User: The target is DNA polymerase III subunit chi, from unclassified Gammaproteobacteria.

Target sequence: MTRVDFYVLPEGAAPMRFACDMAARILADQLNVHIHADSRADAVALDGMLWTFRDISFLPHALADDRTPDPAPIIIGWLGQAPTTDAVLINLSHELPDFAGGFRRVIEPVAASPEARAESRERYRQYRELGWELSSQQMDQDQGHANL

Starting minibinder sequence: SEERERKYRELRRLALEMFRLGVSSKDKRAAFAEGRRAFRRNGSYSVEDLQKLIEKAKEVIEEVKRARQ

Backbone model:
């Protein structure tokens, strides 16, 4: 059963930065992470951010089209497919990918704009119709979940 | 730039190797403290900074491998 956790971000907080912080936390719990972006350009931007968002912490990550011999525990994708897994999906795209049901947990960051909030409410309704578990929380900090 | 991309590709390989060797977050924070200070000062990593990070990462990996013999 897939669980979807919505994180409503405060004004000024960037969903990509939140995704980096959350990916670091999830990896510290020894779970793999797939971050889904709208496009390759967004995935490349996120890849760069993972190197610099907390100074360099050497979080092992790769783009979905990387041809490394071993899979990285953090994968950034933008395609309509991902390897089947029971790990965590962080959705930074405007839509939920068809493969989302293969993940135990889906994280939905919600930017602090009326438009983003309206989109998230529609996706919330869609997930409810799928019978998935849902939660939502308002984030109080500009830095999201970062451990300082 | 192509040189920066090459450095990041190498860092990605080394990051994955440190992960597979089980290098803890605490040990990485200690080993790379100087790199973190450089980033905070300048807002970015220069090519020279990236090369120093690569060299430090290789040192960490070799120390772990030697300790396991």
């Amino acid at each position: 059963m897939t669980r979807v956790d919505f994180y409503v971000l405060p004004e000024g907080a960037a969903p990509m930065r939140f995704a980096c912080d959350m990916a670091a936390r999830i990896l510290a719990d020894q779970l793999n992470v797939h971050i889904h972006a709208d496009s390759r350009a967004d995935a490349v931007a996120l890849d760069g951010m993972l190197w610099t968002f907390r100074d360099i912490s050497f979080l092992p990550h790769a783009l979905a089209d990387d041809r490394t011999p071993d899979p990285a525990p953090i994968i950034i994708g933008w395609l309509g497919q991902a390897p089947t897994t029971d790990a965590v999906l962080i959705n930074l795209s405007h839509e939920l990918p068809d493969f989302a049901g293969g993940f135990r947990r889906v994280i939905e960051p919600v930017a602090a704009s009326p438009e983003a909030r309206a989109e998230s409410r529609e996706r919330y309704r869609q997930y409810r119709e799928l019978g998935w578990e849902l939660s939502s929380q308002q984030m109080d900090q500009d830095q999201g979940h970062a451990n300082l | 730039s192509e040189e920066r991309e090459r450095k990041y590709r190498e860092l990605r390989r080394l990051a994955l190797e440190m992960f597979r060797l089980g290098v803890s977050s605490k040990d990485k924070r200690a080993a790379f403290a100087e790199g973190r200070r450089a980033f905070r000062r300048n807002g970015s990593y220069s090519v020279e900074d990236l090369q120093k990070l690569i060299e430090k990462a290789k040192e960490v990996i070799e120390e772990v491998k030697r300790a396991r013999q």

Model: Every structure and every effect on binding here is a computational prediction, not a measurement.

User: Is p.Leu16Ile in the binder harmful or helpful to the complex?

Model: Very helpful, by prediction, and it becomes the parent. In the binder's first helix, Leu16 rests against the target's Asp70 and Ala72. Isoleucine keeps both and adds Pro60 and Thr68, while the binder's Arg13 picks up target Pro69. Branching nearer the backbone probably suits the shape of these target loops.

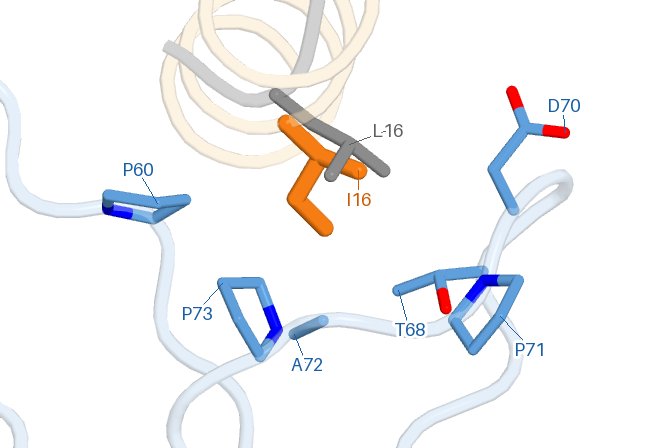
p.Leu16Ile near target Pro60, Thr68, Asp70 and Ala72, with the old side chain gray, the new orange and target residues blue. Throughout, dashed lines are the polar contacts of just the one model drawn; a bond that most other predictions lack is treated as absent in the text.

User: Would I regret ordering p.Leu11Met, p.Phe19Met, p.Leu53Lys and p.Ala57Gly together?

Model: Probably; predicted binding gets far worse, so the parent stays. In the parent, Leu11 lies against target Trp51 and Phe58, and Phe19 against Leu27, Pro60 and Pro73. From the third helix, Leu53 meets target Phe58 and Ala57 grazes it. The variant has no reliable placement, perhaps because so much hydrophobic packing changes at once.

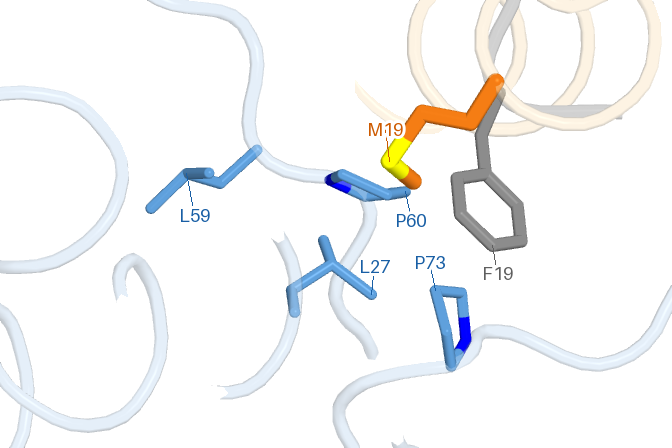
p.Phe19Met laid onto the parent's pose, near target Leu27, Pro60 and Pro73.

User: Could p.Leu11Gly with p.Ala15Val boost affinity?

Model: No, predicted affinity falls sharply, and the pair is dropped. Both first-helix positions face target Phe58, and the binder's Leu11 also covers Trp51. Glycine removes that cover and tends to loosen helices, a plausible cause, but there is no dependable pose and neither mutation is isolated.

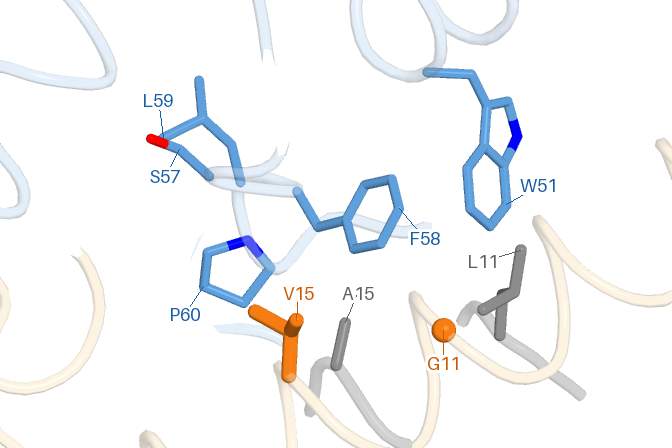
p.Ala15Val and p.Leu11Gly near target Trp51 and Phe58.

User: What does p.Lys28Leu do to binding?

Model: Decline, as modelled, so lysine stays. From the binder's second helix, Lys28 hydrogen-bonds to the backbone of target Ser57 and Phe58. Leucine leans on Phe58, but its side chain cannot donate hydrogen bonds, which likely explains the loss.

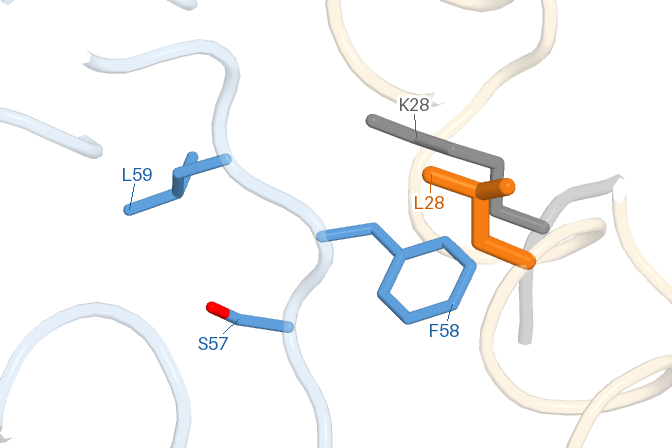
p.Lys28Leu near target Ser57 and Phe58.

User: How does p.Arg12Lys plus p.Ile16Arg look for binding?

Model: Poor; predicted binding deteriorates badly, and the parent stands. The binder's Arg12, in the first helix, forms salt bridges with target Asp47 and Asp66, hydrogen-bonds to the His61 backbone and lies against Trp51 and Ala62. Lysine shortens that reach, while Arg16 puts a long, charged chain where isoleucine fits. Either could explain why no convincing complex emerges.

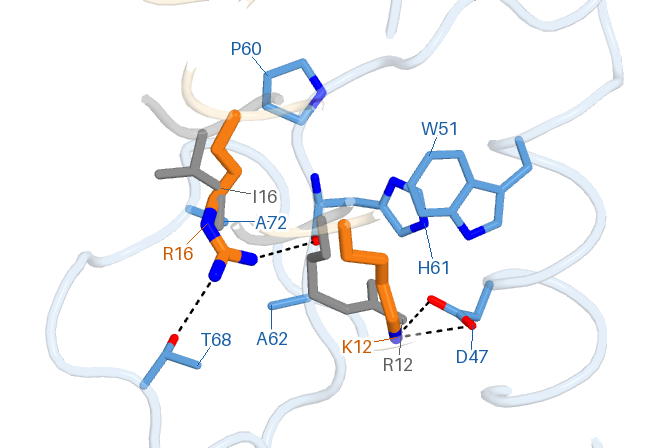
p.Arg12Lys and p.Ile16Arg near target Asp47, Trp51, Pro60 and His61.

User: Does p.Lys28Tyr harm or help?

Model: It does substantial harm in the prediction and is discarded. The lysine's bonds to the backbone of target Ser57 and Phe58 vanish, and tyrosine only brushes Phe58. Its rigid ring probably cannot bring its hydroxyl to where the flexible lysine reaches.

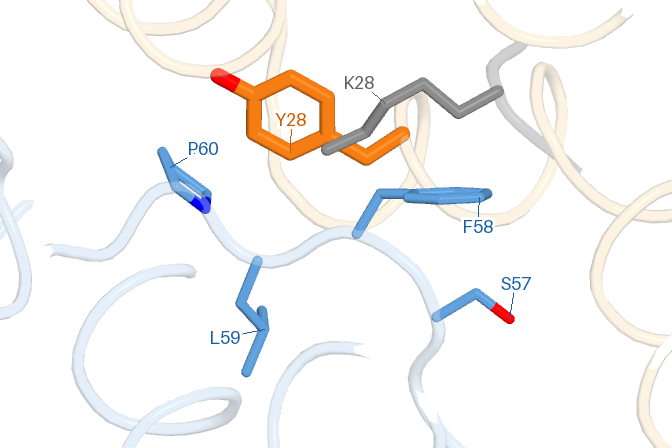
p.Lys28Tyr near target Ser57 and Phe58.

User: Would I regret ordering p.Arg13Ile with p.Ala15Ile?

Model: No, predicted binding improves, making this the parent. Binder position 13 keeps its contact with target Pro69. Where Ala15 meets only target Phe58, isoleucine also reaches Trp51 and Pro60. Elsewhere, the binder's Arg36 gains target Ile56, and its Leu11 loses Phe58. Filling hydrophobic space may be the benefit, though the mutations share the credit.

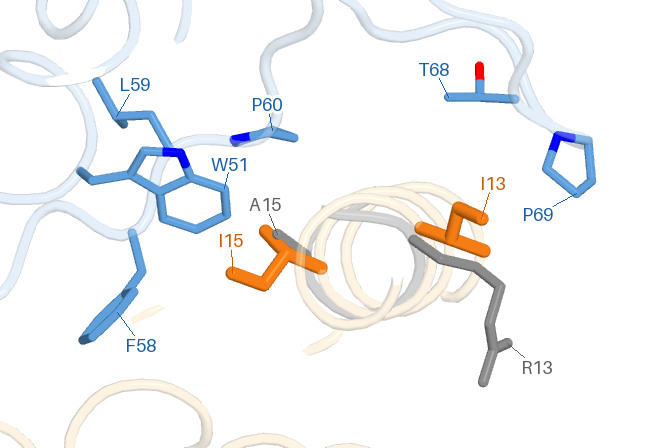
p.Ala15Ile and p.Arg13Ile near target Trp51, Phe58, Pro60 and Pro69.

User: Could p.Arg12Thr, p.Arg20Glu, p.Arg36Glu and p.Phe39Asn together raise affinity?

Model: No, they are expected to reduce it greatly, and none is kept. Besides the binder's Arg12 network, they alter Arg20 beside target Asp70 and, in the second helix, Arg36 on target Ile56 and Phe39 on target Thr52. No trustworthy pose results. Trading positive charges for negative ones plausibly clashes with this aspartate-rich surface.

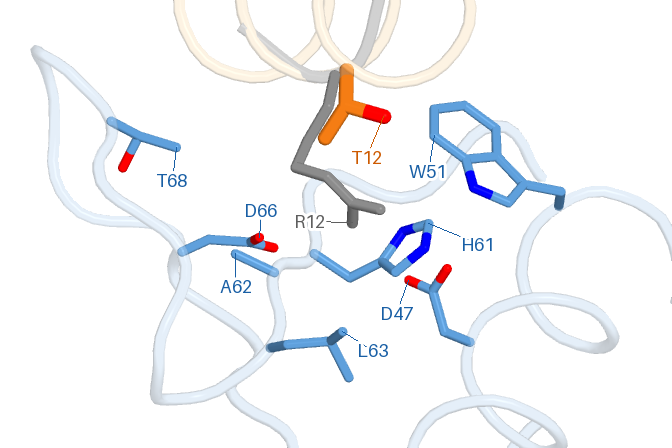
p.Arg12Thr laid onto the parent's pose, near target Asp47, His61 and Asp66.

User: A verdict on the effect of p.Leu53Ile?

Model: None, or hardly any, by prediction, so leucine remains. Either side chain meets target Phe58, suggesting that this third-helix position tolerates both shapes. Nearby contacts shuffle: the binder's Leu11 regains target Phe58 and Phe39 reaches target Asp55, while Ile15 loses target Trp51.

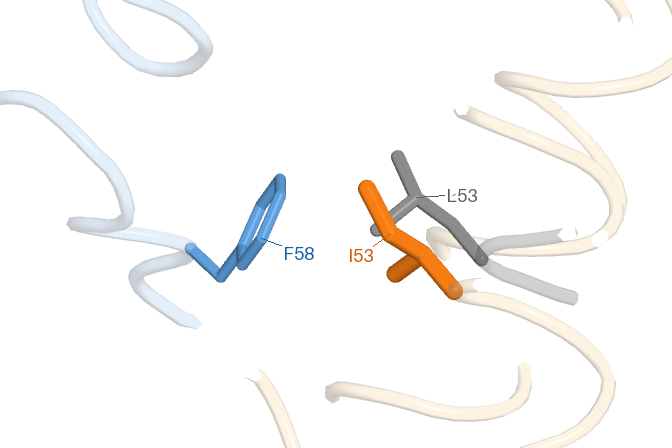
p.Leu53Ile beside target Phe58.

User: How does the combination of p.Arg12Ser, p.Glu17Tyr, p.Phe39Ser and p.Arg40His look?

Model: Unremarkable, with predicted binding about level and the parent retained. The binder's Ser12 loses the salt bridges but keeps target Trp51 and the His61 backbone bond. Tyr17, like the glutamate, only skims target Asp70. Ser39 lets go of target Thr52, which His40 now touches in place of arginine's salt bridge to Asp55. The contacts don't explain why these losses cost so little.

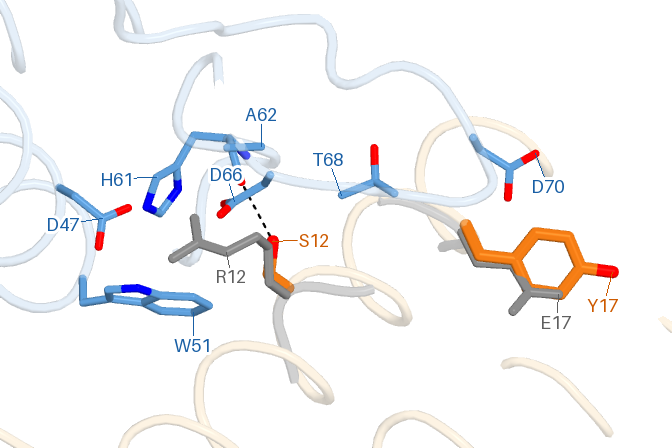
p.Arg12Ser and p.Glu17Tyr near target Trp51, His61 and Asp70.

User: Is p.Ile16Leu harmful or helpful in the current parent?

Model: Harmful, as computed, so isoleucine stays. Leucine holds target Pro60, Thr68 and Ala72 but loses Asp70, and the binder's Lys28 loses its bond to target Ser57. This agrees with the first round and suggests that shape matters here, since the two side chains are equal in size.

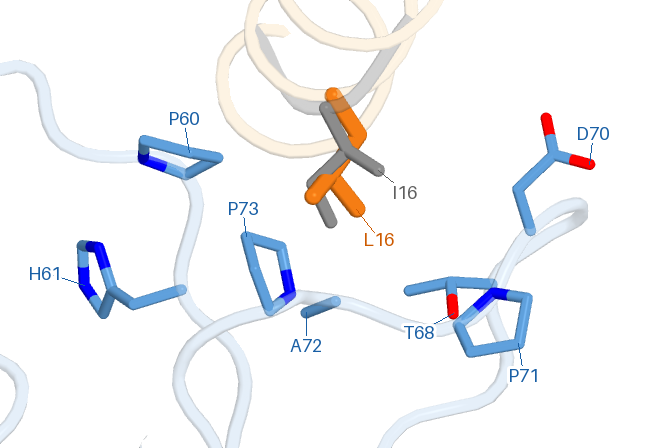
p.Ile16Leu near target Pro60, Thr68, Asp70 and Ala72.

User: Is p.Arg12Met something I'd regret ordering?

Model: Probably; modelled binding gets worse, and arginine is kept. Methionine lies against target Trp51, Pro60 and His61, without the salt bridges or the His61 backbone bond. The binder's second helix also loses contacts with target Thr52, Ile56 and Ser57, though it adds one with Phe58. Since the serine variant keeps the His61 bond and holds level, that bond may matter more than charge.

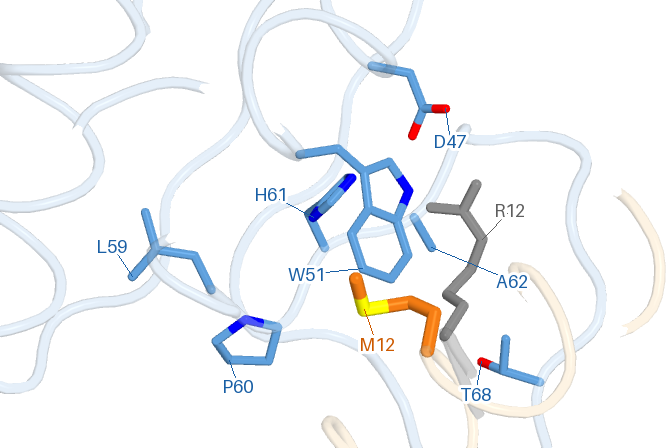
p.Arg12Met near target Asp47, Trp51, Pro60 and His61.

User: Could p.Tyr8Phe with p.Phe19Met strengthen binding?

Model: No, predicted binding is much weaker, and both are rejected. The binder sits differently: its position 8, in the first helix, moves from target Trp51 to Ile56, Ser57 and Phe58, while position 19 leaves target Leu27, Pro60 and Pro73 for Thr52. Losing the ring at 19 may unseat the helix, but the lost hydroxyl at 8 could contribute.

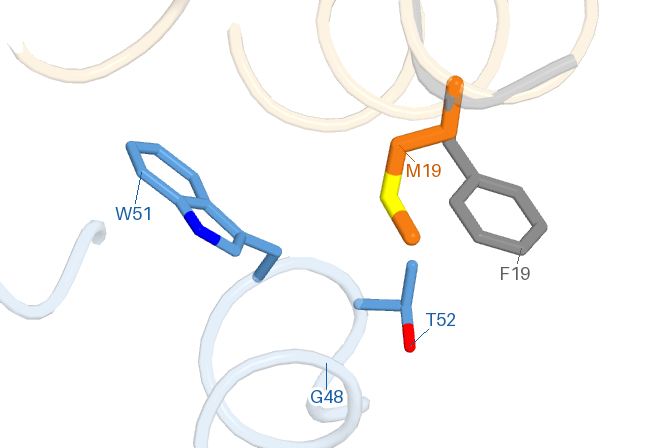
p.Phe19Met near target Trp51 and Thr52, with the old binder laid onto the new pose.

User: Give me a verdict on p.Tyr8Leu, p.Ile13Glu, p.Phe19Glu and p.Tyr45Phe combined.

Model: Decline, a steep one by prediction, so the parent holds. The pose again changes. The binder's Leu8 sits on target Ile56 instead of Trp51, Glu13 loses target Pro69, and Glu19 merely grazes target Gly48, Trp51 and Thr52. Position 45, in a binder loop, stays on target Phe58. Glutamates probably suit the former hydrophobic contacts poorly.

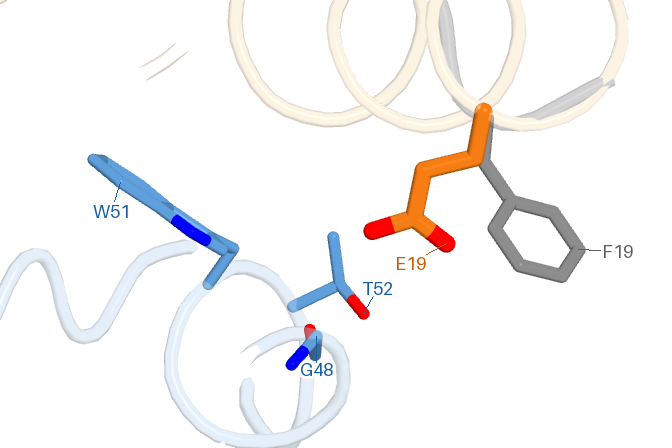
p.Phe19Glu near target Gly48, Trp51 and Thr52, with the old binder laid onto the new pose.

User: How does p.Ile16Leu with p.Phe19His look?

Model: Poor; predicted binding weakens, and neither carries forward. The binder's Leu16 again loses target Asp70, and Lys28 its bond to target Ser57. His19, smaller and more polar than phenylalanine, keeps target Pro60 and Pro73 but not Leu27. Leucine alone already hurts, so histidine's share is unclear.

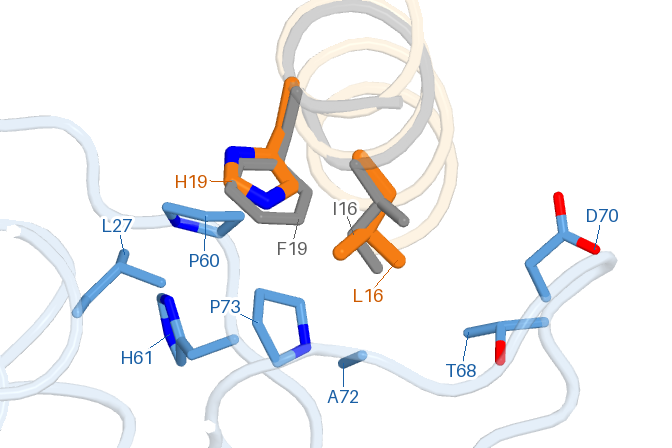
p.Ile16Leu and p.Phe19His near target Leu27, Pro60, Asp70 and Pro73.

User: Do p.Arg12Lys and p.Glu17Asp together harm or help?

Model: They harm predicted binding, leaving the parent in place. The binder's Lys12 preserves the salt bridges to target Asp47 and Asp66 but loses the His61 backbone bond. Asp17 brings negative charge close to target Asp70, and the bond from binder Lys28 to target Ser57 goes too. Any of these could contribute.

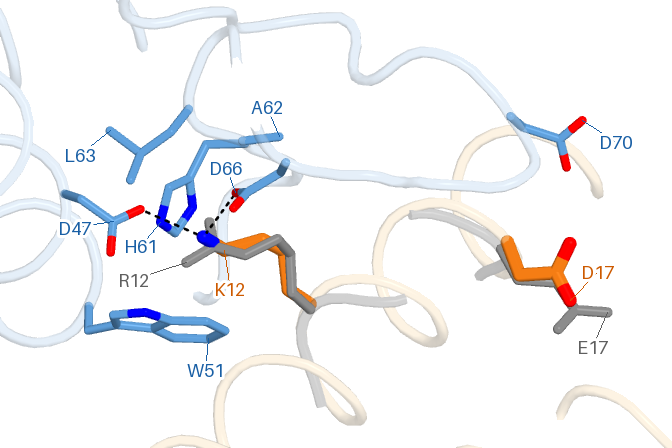
p.Arg12Lys and p.Glu17Asp near target Asp47, His61, Asp66 and Asp70.

User: Would I regret ordering p.Leu11Tyr with p.Arg12Glu?

Model: Probably; expected binding gets far worse, and the pair is set aside. The variant finds no credible position on the target. Glutamate would face target Asp47 and Asp66, turning attraction into repulsion, and tyrosine may crowd target Trp51, where leucine fits.

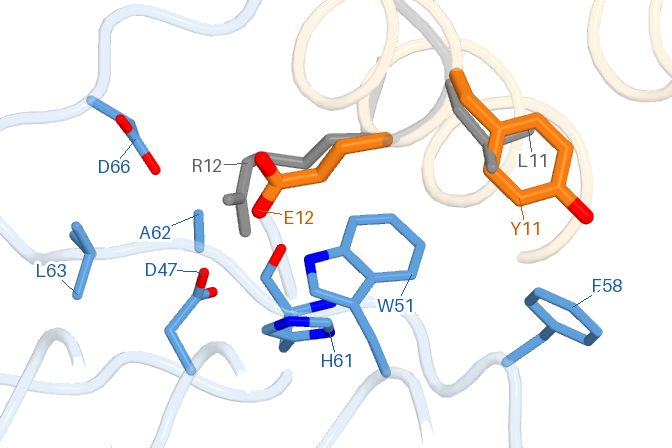
p.Arg12Glu and p.Leu11Tyr laid onto the parent's pose, near target Asp47, Trp51 and Asp66.

User: Could p.Arg36Lys boost affinity?

Model: No, predicted affinity stays about level, so arginine remains. The binder's Arg36 leans on target Ile56, whereas lysine hydrogen-bonds to the Arg54 backbone and touches Asp55 and Phe58. This target loop seems to accommodate either long, positive side chain.

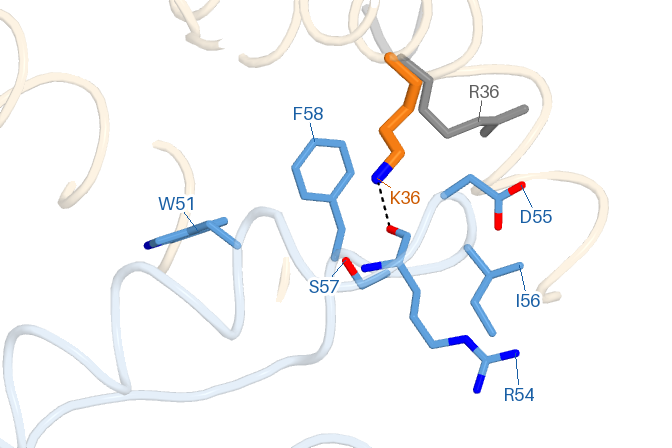
p.Arg36Lys near target Arg54, Asp55, Ile56 and Phe58.

User: What about p.Ile13Val, p.Ile15Val, p.Lys28Arg and p.Tyr45Trp together?

Model: Improvement, by prediction, and this becomes the parent. The binder's Val13 keeps target Pro69, and Val15 keeps target Phe58 and Pro60 while releasing Trp51. Arg28 retains the backbone bond to target Phe58, though not to Ser57. Trp45 extends from target Phe58 onto Thr52 and Ile56.

Elsewhere, the binder's Arg29 meets target Ser57, and Arg36 gains a salt bridge to target Asp55 and a bond to the Ile56 backbone, while Arg12 packs less against target His61. Tryptophan's broader ring may help, but no mutation is isolated.

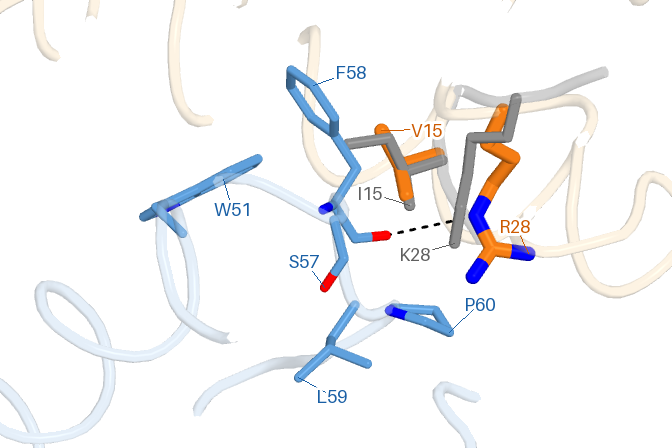
p.Ile15Val and p.Lys28Arg near target Trp51, Ser57, Phe58 and Pro60.

User: Which design is best overall, and what does this target want?

Model: That last parent, which has a confidently modelled interface and is predicted to bind far better than the start. It carries p.Arg13Val, p.Ala15Val, p.Leu16Ile, p.Lys28Arg and p.Tyr45Trp.

Final sequence: SEERERKYRELRVLVIEMFRLGVSSKDRRAAFAEGRRAFRRNGSWSVEDLQKLIEKAKEVIEEVKRARQ

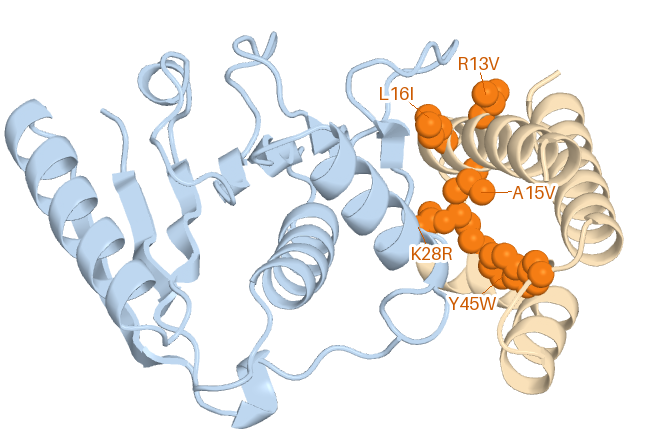
The final complex, with the target pale blue, the binder pale orange and side chains differing from the start as orange spheres.

The predictions favor hydrophobic packing along the binder's first helix: Tyr8 and Leu11 on target Trp51, valine or isoleucine at 13 and 15 against target Pro69, Phe58 and Pro60, and Phe19 on target Leu27, Pro60 and Pro73. The clearest single gain is isoleucine over leucine at binder position 16. The binder's Phe32, Trp45 and Leu53 complete the cover of target Phe58.

Around this core, they favor hydrogen-bond donors that reach the target's backbone: binder Arg12 to His61, and lysine or arginine at 28 to Phe58. Positive side chains at binder positions 12, 20, 36 and 40 complement the target's aspartates, though not every salt bridge appears essential.

They disfavor leucine or tyrosine at binder position 28 and methionine at 12. On weaker evidence, from combined mutations, they also argue against replacing the binder's Leu11 or Phe19 and against adding negative charge opposite this acidic surface.